The target is a DUF2487 domain-containing protein from Planifilum.

Target sequence: MRLTEMRQDEWTKVAPYVDTLCLPVYRTAFSEKRIRLEERRVVEAVADRVERALTGRLLLLPAIAYEGGDREAFRAYLGNVLAELARSAFHHLVIVVPEDLAEAAEARGKIAVHPLPSRNEATEEEIEEWAEALRERIVRLWQGADDENASDEES

Starting minibinder sequence: SEIERIIDSSNDLEELQAIYAYLVEKRFEVEQSKDKMDPEEYERQMKEYSRLVNKAWIKIYLLKLEQERENANQ

In silico complex, binder last:
């Protein structure tokens, strides 16, 4: 499910089923009229495929699509957003982000940071492979480290 | 629990889907009761319902994949 297409009355019906948030994060850089669009294309395509594969449990959020001119301010802003989402009743928060921007997000608790390769002109086959890897990672998150952690502690 | 044994042994997709919906509803009732519960009991019930929800979901997911594979081989 996608937040950008969700109505409030629809949300009330599906809210019990949705326990995972997916947040795309990327840069839309501007230099005069030149616009860097490949990060958006790759990140959004991977997130879109994963949302379709895991529909019913996963809510795709609108992307944080702009870094701005100050990496420190961006890191602080992103940190505040993630802290707010982590205080919510959602069980998992998955951040999909280009690998060279991934350090702006801190993996902690229910927050999983999923870096994607930074490539010009990624093929549909590559995007499909990266989406499958993310889907498999999310399924592993749902299978839950709690049983594995409990076994390790008790052994 | 009896529900976990049914999830583990069932291959009936309709049965598993009904169990999944039941577990999701129970988890939601616990979520809505947070302020009326002992915090430790809340965490225990949320953890257990989430574990069962995930177990049921994964089994349904794997059964659907197997049915798609069988259909593709016809």
């Amino acid at each position: 499910m996608r937040l950008t297409e969700m109505r409030q009355d629809e949300w009330t019906k599906v809210a019990p089923y949705v326990d995972t948030l997916c947040l795309p994060v990327y840069r839309t850089a501007f230099s005069e009229k030149r616009i860097r669009l490949e990060e958006r294309r790759v990140v959004e395509a991977v997130a879109d495929r994963v949302e379709r594969a895991l529909t019913g449990r996963l809510l795709l959020l609108p992307a944080i699509a702009y870094e701005g001119g100050d990496r420190e301010a961006f890191r602080a802003y992103l940190g505040n957003v993630l802290a707010e989402l982590a205080r919510s009743a959602f069980h998992h928060l998955v951040i999909v982000v280009p690998e060279d921007l991934a350090e702006a997000a801190e993996a902690r608790g229910k927050i999983a940071v999923h870096p994607l390769p930074s490539r010009n002109e990624a093929t549909e086959e590559e995007i499909e492979e990266w989406a499958e890897a993310l889907r498999e990672r999310i399924v592993r998150l749902w299978q839950g480290a709690d049983d594995e952690n409990a076994s390790d502690e008790e052994s | 629990s009896e529900i976990e044994r049914i999830i583990d042994s069932s291959n009936d997709l309709e049965e598993l889907q009904a169990i999944y919906a039941y577990l999701v509803e129970k988890r939601f009732e616990v979520e809505q009761s947070k302020d009326k519960m002992d915090p430790e009991e809340y965490e225990r019930q949320m953890k257990e319902y989430s574990r069962l929800v995930n177990k049921a979901w994964i089994k349904i997911y794997l059964l659907k994949l197997e049915q798609e594979r069988e259909n593709a081989n016809q």

All structures here are computed, so every effect on binding is a prediction and not a measurement.

## Trial 1

Is the binder's Y20L variant predicted to strengthen or weaken binding to the target?

Prediction: Weaken it. Tyr20, on the binder's second helix, packs against target Tyr17, and with leucine there the complex has no reliable pose. Leucine is hydrophobic but lacks the flat ring and hydroxyl that may suit a neighbouring tyrosine. The starting design remains the parent sequence, on which the next change is made.

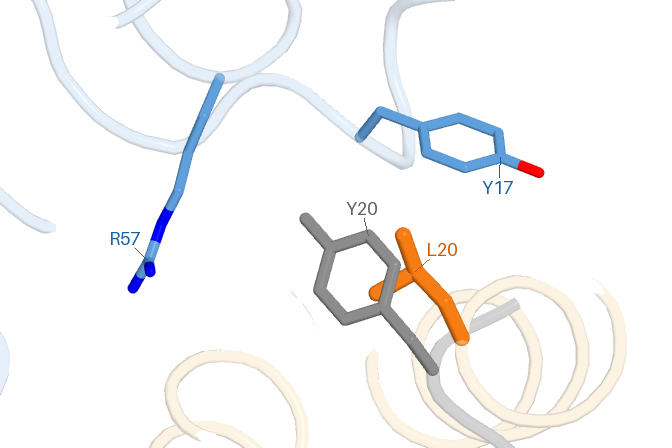
Y20L beside target Tyr17 and Arg57, with the old side chain gray, the new one orange and target residues blue. Throughout, dashed lines are the polar contacts of just the one model drawn; the text counts only contacts that most of the models share.

## Trial 2

What is the expected affinity change for R51D?

Prediction: None to speak of. Neither arginine nor aspartate at this third-helix position makes a lasting contact with the target, which probably explains why reversing the charge matters so little. The parent sequence keeps Arg51.

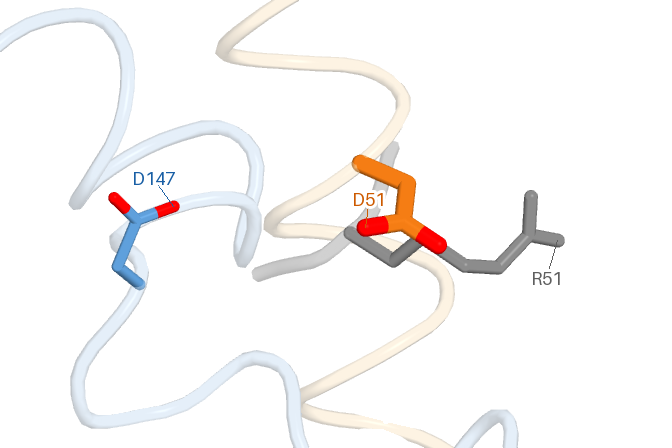
R51D with target Asp147.

## Trial 3

Is a variant with Y20M, R27F, R51F and N54F likely to gain or lose affinity?

Prediction: Likely to lose a great deal, and no dependable pose emerges. In the parent sequence, Arg27 forms a salt bridge with target Asp19 and packs on target His91, while Asn54 hydrogen-bonds to target Arg57 and rests against target Trp142. Phenylalanine can supply neither polar interaction. Tyr20 also loses its ring, so the blame cannot be placed on one change.

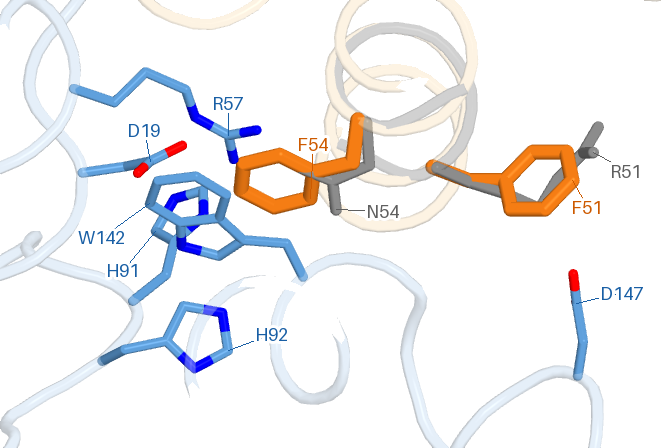
N54F and R51F laid onto the parent's pose, with target Asp19, Arg57, His91, Trp142 and Asp147.

## Trial 4

Would Y22F, F28R, M46I and I58V together be a predicted gain or loss for binding?

Prediction: A large loss, with no clear placement on the target. Binder Phe28 packs on target Pro16 and binder Ile58 on target Gln143, whereas Met46 only grazes the target and Tyr22 has no steady contact. Replacing a ring with a charge and shortening the isoleucine could both erode packing, though their effects are not separated.

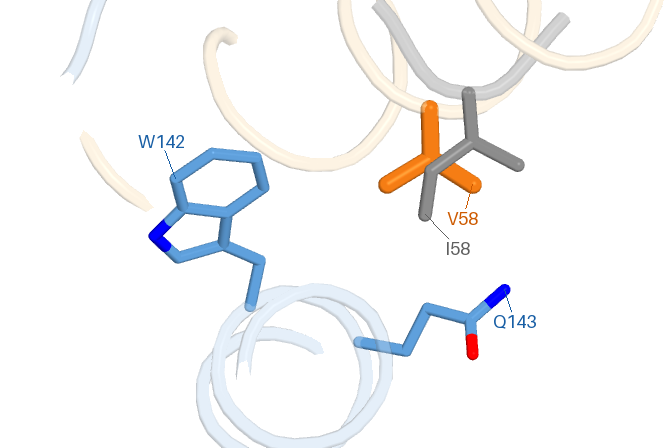
I58V with target Trp142 and Gln143.

## Trial 5

Does K47F reduce how well the binder is expected to hold onto the target?

Prediction: No, the hold is about the same. Lys47, on the third helix, has no stable partner on the target, and phenylalanine finds none either. Extra hydrophobic surface seems to earn nothing without something to pack against, and Lys47 stays.

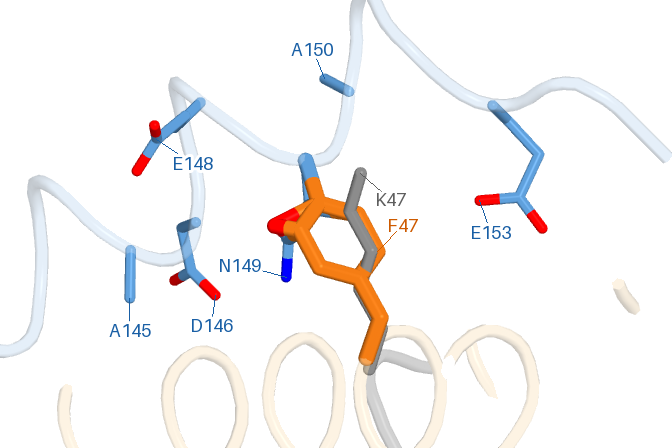
K47F with target Ala145, Asp146, Glu148, Asn149, Ala150 and Glu153.

## Trial 6

Are Y20V, N54R and Y61Q together predicted to strengthen or weaken binding?

Prediction: Weaken it greatly, leaving the pose uncertain. Valine offers target Tyr17 much less surface than Tyr20 does, and arginine at binder position 54 would bring a like charge toward target Arg57, the asparagine's hydrogen-bond partner. Binder Tyr61, which hydrogen-bonds to target Arg135, is replaced too. Any of these could contribute.

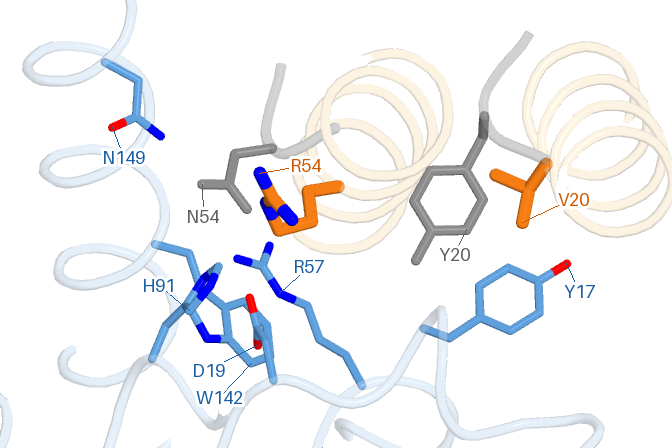
N54R and Y20V with target Tyr17, Asp19, Arg57, His91, Trp142 and Asn149.

## Trial 7

What affinity change is expected from V24I, E31Y and M46K?

Prediction: A large decrease, with no trustworthy pose. Binder Val24 sits against target Pro16 and Tyr17, while Glu31 and Met46 only brush target His91. A larger residue at 24 may crowd its neighbours, and tyrosine and lysine may fit poorly near the histidine, but this trial cannot distinguish those possibilities.

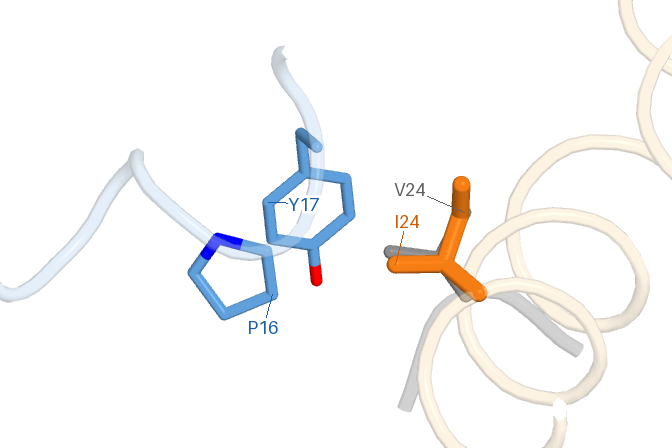
V24I with target Pro16 and Tyr17.

## Trial 8

Is a variant with A21Y, W57I, I58R and Y61L likely to gain or lose affinity?

Prediction: Likely to lose heavily, and its position on the target is unresolved. Binder Trp57 spreads across target Leu54, Arg57, Val139 and Trp142, a surface that isoleucine is probably too small to cover. The variant also replaces the binder residues that meet target Gln143 and Arg135, and adds bulk where Ala21 just reaches target Tyr17. Tryptophan's removal is a plausible cause, but is not isolated.

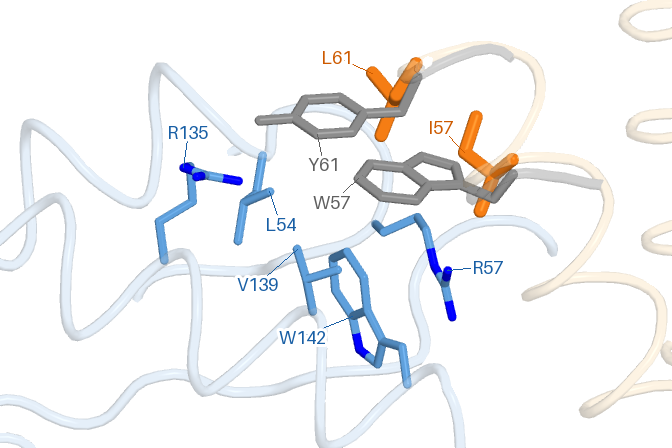
W57I and Y61L laid onto the parent's pose, with target Leu54, Arg57, Arg135, Val139 and Trp142.

## Trial 9

Would Y61E be a predicted gain or loss for binding?

Prediction: A gain. Tyr61, on the third helix, hydrogen-bonds to target Arg135, yet the glutamate makes no persistent contact, so the contacts do not explain the improvement. A longer-range attraction to the arginine is conceivable, and the original hydrogen bond appears dispensable. Y61E joins the parent sequence.

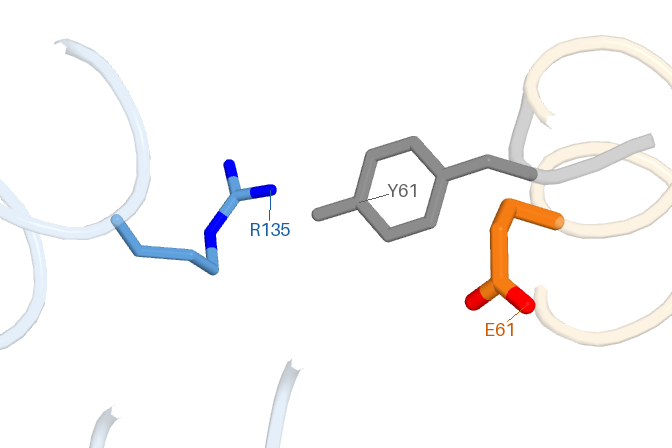
Y61E with target Arg135.

## Trial 10

Does Y20H reduce the binder's expected hold on the target?

Prediction: Yes, sharply. Histidine still packs on target Tyr17, so keeping the contact is not enough. Its ring is smaller and more polar than tyrosine's. Taken with the leucine result, this suggests that the position needs tyrosine's particular size and chemistry, beyond being hydrophobic or aromatic.

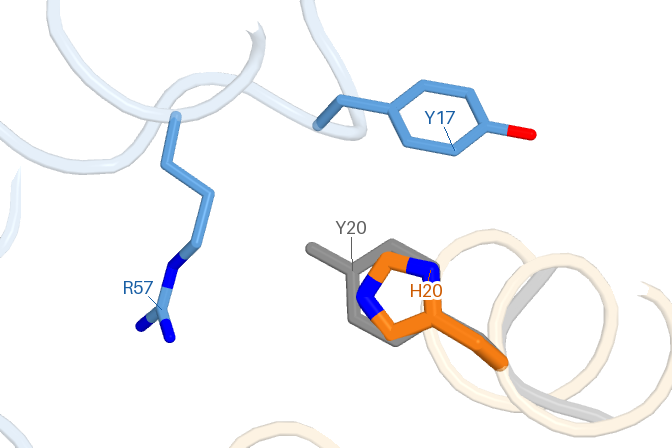
Y20H with target Tyr17 and Arg57.

## Trial 11

Are F28R, K36E, Q45E and I58V together predicted to strengthen or weaken binding?

Prediction: Weaken it severely, with no settled pose. Binder Lys36 and Gln45 have no regular contact with the target. F28R and I58V recur from trial 4 with different companions, which casts suspicion on disturbed packing at target Pro16 and Gln143 without showing which matters more.

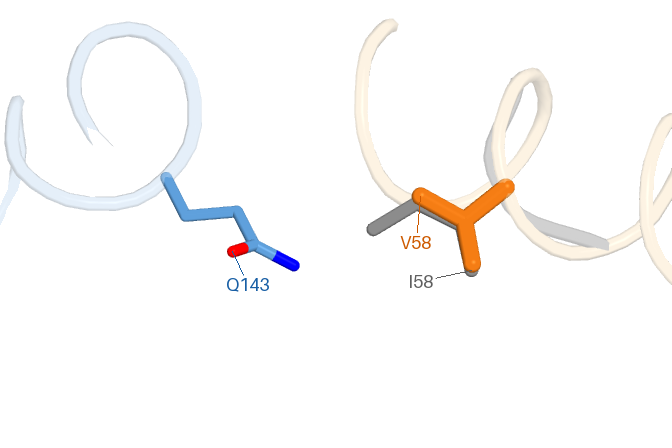
I58V laid onto the parent's pose, with target Gln143.

## Trial 12

What affinity change is expected from Y20M, A21G, R27A and F28H?

Prediction: A steep decrease, and the binder cannot be placed reliably. All these changes fall on the second helix. They remove the ring beside target Tyr17, the charge paired with target Asp19 and the nonpolar face on target Pro16, while glycine may loosen the helix. Binder Arg27 does lie near the like-charged target Arg57, but any relief from removing it fails to rescue this variant.

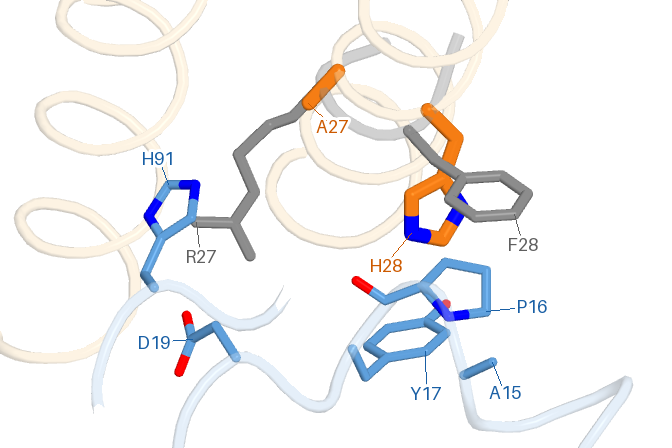
R27A and F28H laid onto the parent's pose, with target Ala15, Pro16, Tyr17, Asp19 and His91.

## Trial 13

Is V24I on its own likely to gain or lose affinity?

Prediction: Likely to lose affinity. Isoleucine packs on target Pro16 and Tyr17 just as valine does. New contacts even appear elsewhere, with binder Lys47 against target Glu148 and a backbone hydrogen bond between binder Arg51 and target Asp146. These do not account for the decline, though the site may be too snug for an extra carbon. Val24 stays.

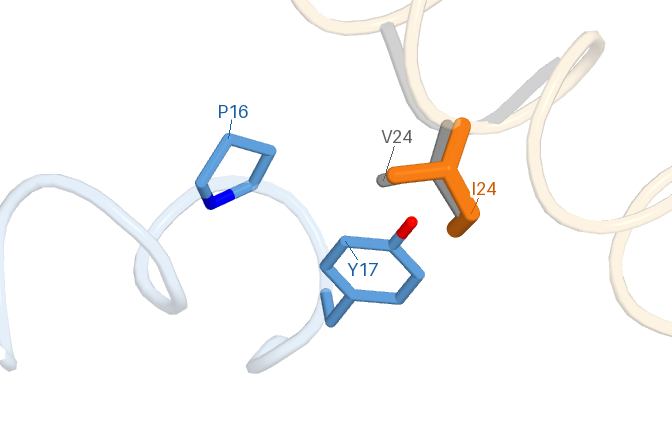
V24I with target Pro16 and Tyr17.

## Trial 14

Would R27M, M46T, K47Y and I58H together be a predicted gain or loss for binding?

Prediction: A large loss, without a credible pose. Methionine approaches the length of Arg27 but cannot form its salt bridge to target Asp19, and histidine changes the shape and polarity presented to target Gln143. Binder Met46 and Lys47 make little or no contact, so the other positions are likelier causes.

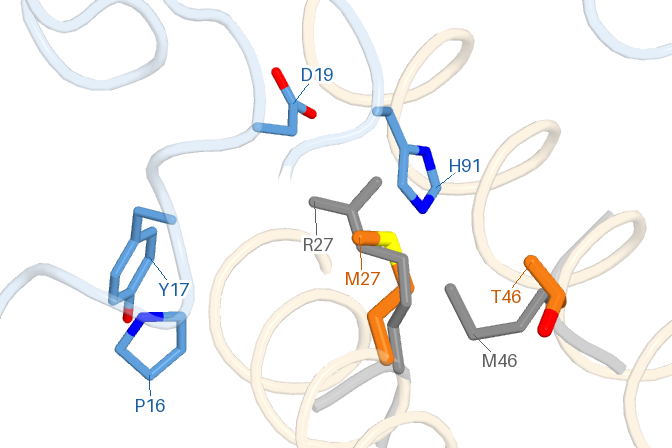
R27M and M46T laid onto the parent's pose, with target Pro16, Tyr17, Asp19 and His91.

## Trial 15

Do E2R, A21D, E43A and M46D together reduce the binder's expected hold on the target?

Prediction: No, the hold becomes firmer. Where Ala21 only skims target Tyr17, Asp21 packs against it and forms a hydrogen bond. Asp46 does the same for target His91, which Met46 scarcely reaches, and binder Arg27 adds packing on target Asp19. A short carboxylate is a good acceptor for a tyrosine hydroxyl or a histidine NH.

Binder positions 2 and 43 have no steady contact before or after, so the aspartates are the likely contributors, although neither is tested alone. All four changes enter the parent sequence.

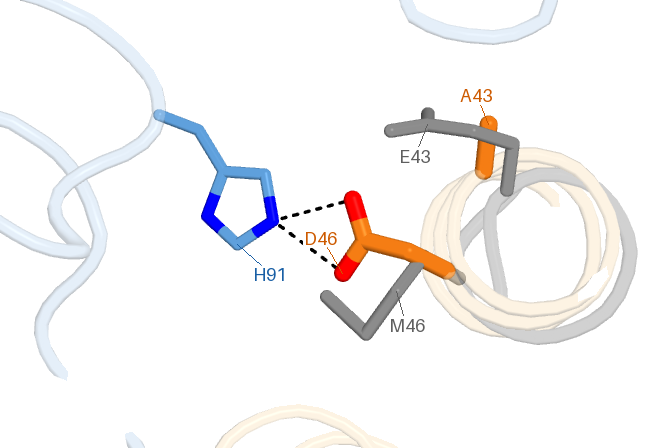
M46D and E43A with target His91.

## Trial 16

Are E25H, E31L and E68A together predicted to strengthen or weaken binding?

Prediction: Strengthen it. Glu25 has no consistent partner, whereas His25 packs on target Pro16 and Tyr17. Leu31 settles against target Ala89, a nonpolar residue that Glu31 only brushes, and binder Phe28 extends its packing to target Ala15. Position 68 makes no steady contact in either form. Broader packing along the second helix plausibly explains the gain, and all three changes are carried forward.

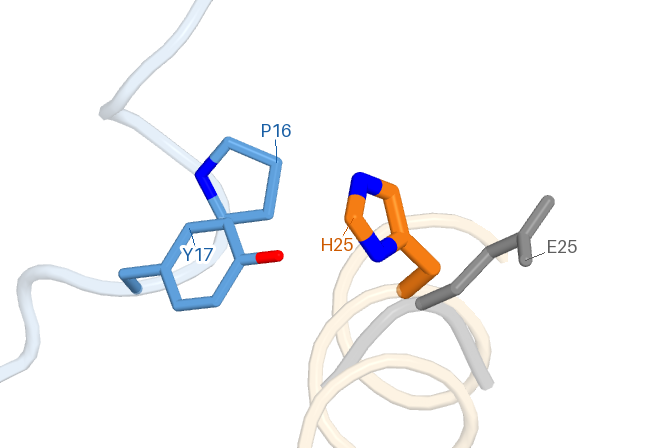
E25H with target Pro16 and Tyr17.

## Trial 17

What affinity change is expected from Y20K, H25R and I58L?

Prediction: A large decrease, and the binder shifts on the target. Lys20 gives up target Tyr17 and only grazes target Thr55, Arg25 has no stable contact, and Leu58 meets target Val14 and Tyr17 in place of Gln143. Binder Asp21, Phe28 and Asp46 lose their packing on target Tyr17, Ala15 and His91, respectively. Swapping rings for flexible, charged chains may release the second helix, although I58L could also contribute.

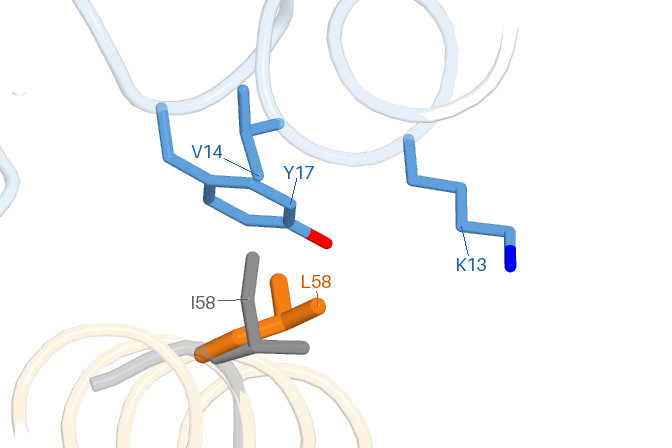
I58L with target Lys13, Val14 and Tyr17, the parent binder being laid onto the variant's pose.

## Trial 18

Is a variant with D21E, F28L and W57F likely to gain or lose affinity?

Prediction: Likely to lose a great deal, with no well-defined pose. Each change looks conservative. However, glutamate may overshoot the hydrogen bond to target Tyr17, leucine lacks the flat face that meets target Ala15 and Pro16, and phenylalanine offers less surface to the target patch around Val139 and Trp142. Shape seems to matter as well as chemical class somewhere in this set.

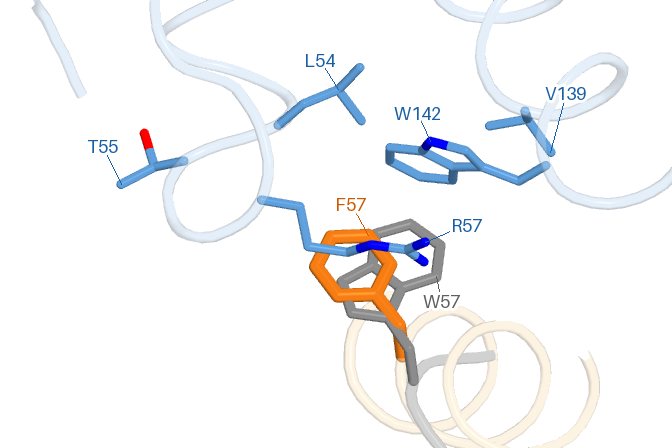
W57F with target Leu54, Thr55, Arg57, Val139 and Trp142.

## Trial 19

Would V24T, L31F and W57Q together be a predicted gain or loss for binding?

Prediction: A large loss, and no convincing pose is found. Threonine puts a hydroxyl where Val24 packs on target Pro16 and Tyr17, phenylalanine adds bulk beside target Ala89, and glutamine replaces the broad ring of binder Trp57 with a small polar group. Each could spoil nonpolar packing, and the parent sequence is unchanged.

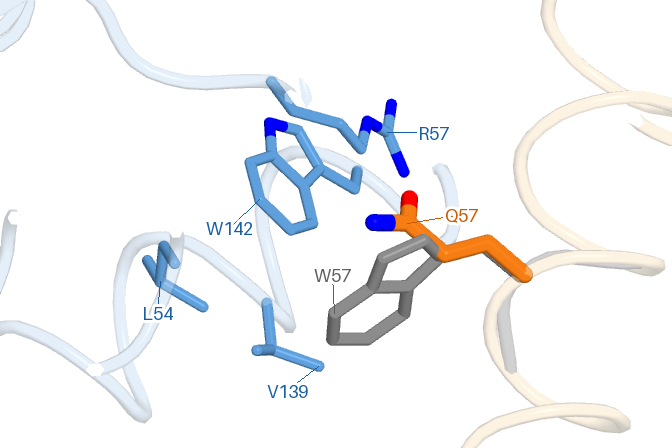
W57Q laid onto the parent's pose, with target Leu54, Arg57, Val139 and Trp142.

## The final design

The best design comes from trial 16 and carries E2R, A21D, E25H, E31L, E43A, M46D, Y61E and E68A. It is predicted to bind far better than the starting design, with a confidently modelled interface.

Final sequence: SRIERIIDSSNDLEELQAIYDYLVHKRFEVLQSKDKMDPEEYARQDKEYSRLVNKAWIKIELLKLEQARENANQ

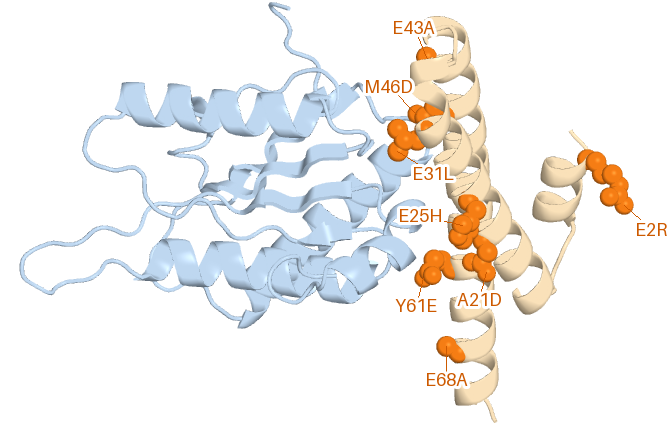
The whole final complex, with the target pale blue, the binder pale orange and side chains that differ from the start as orange spheres.

## What the target wants

On the binder's second helix, the predictions favor close packing around target Ala15, Pro16 and Tyr17. That means tyrosine at 20 and a compact valine at 24, both supported by single changes, along with rings at 25 and 28 and a short hydrogen-bond acceptor at 21. Further along, they favor Arg27 for its salt bridge to target Asp19 and leucine at 31 against target Ala89.

On the third helix, they favor small polar residues, with Asp46 and Ser50 hydrogen-bonding to target His91, and Asn54 to target Arg57 and the backbone of target Trp142. Binder Trp57 covers target Leu54, Arg57, Val139 and Trp142, and Ile58 packs on target Gln143. Glutamate is preferred to tyrosine at 61, for reasons the contacts leave open.

The predictions argue against replacing Tyr20 or enlarging Val24. Every variant that alters binder Arg27, Phe28, Asn54, Trp57 or Ile58 also fares much worse, though always in combination with other changes. The single changes at 47 and 51 make little difference. The more promising approach is to keep the established contacts and add well-fitting side chains at their edges, where a binder residue falls just short of the target.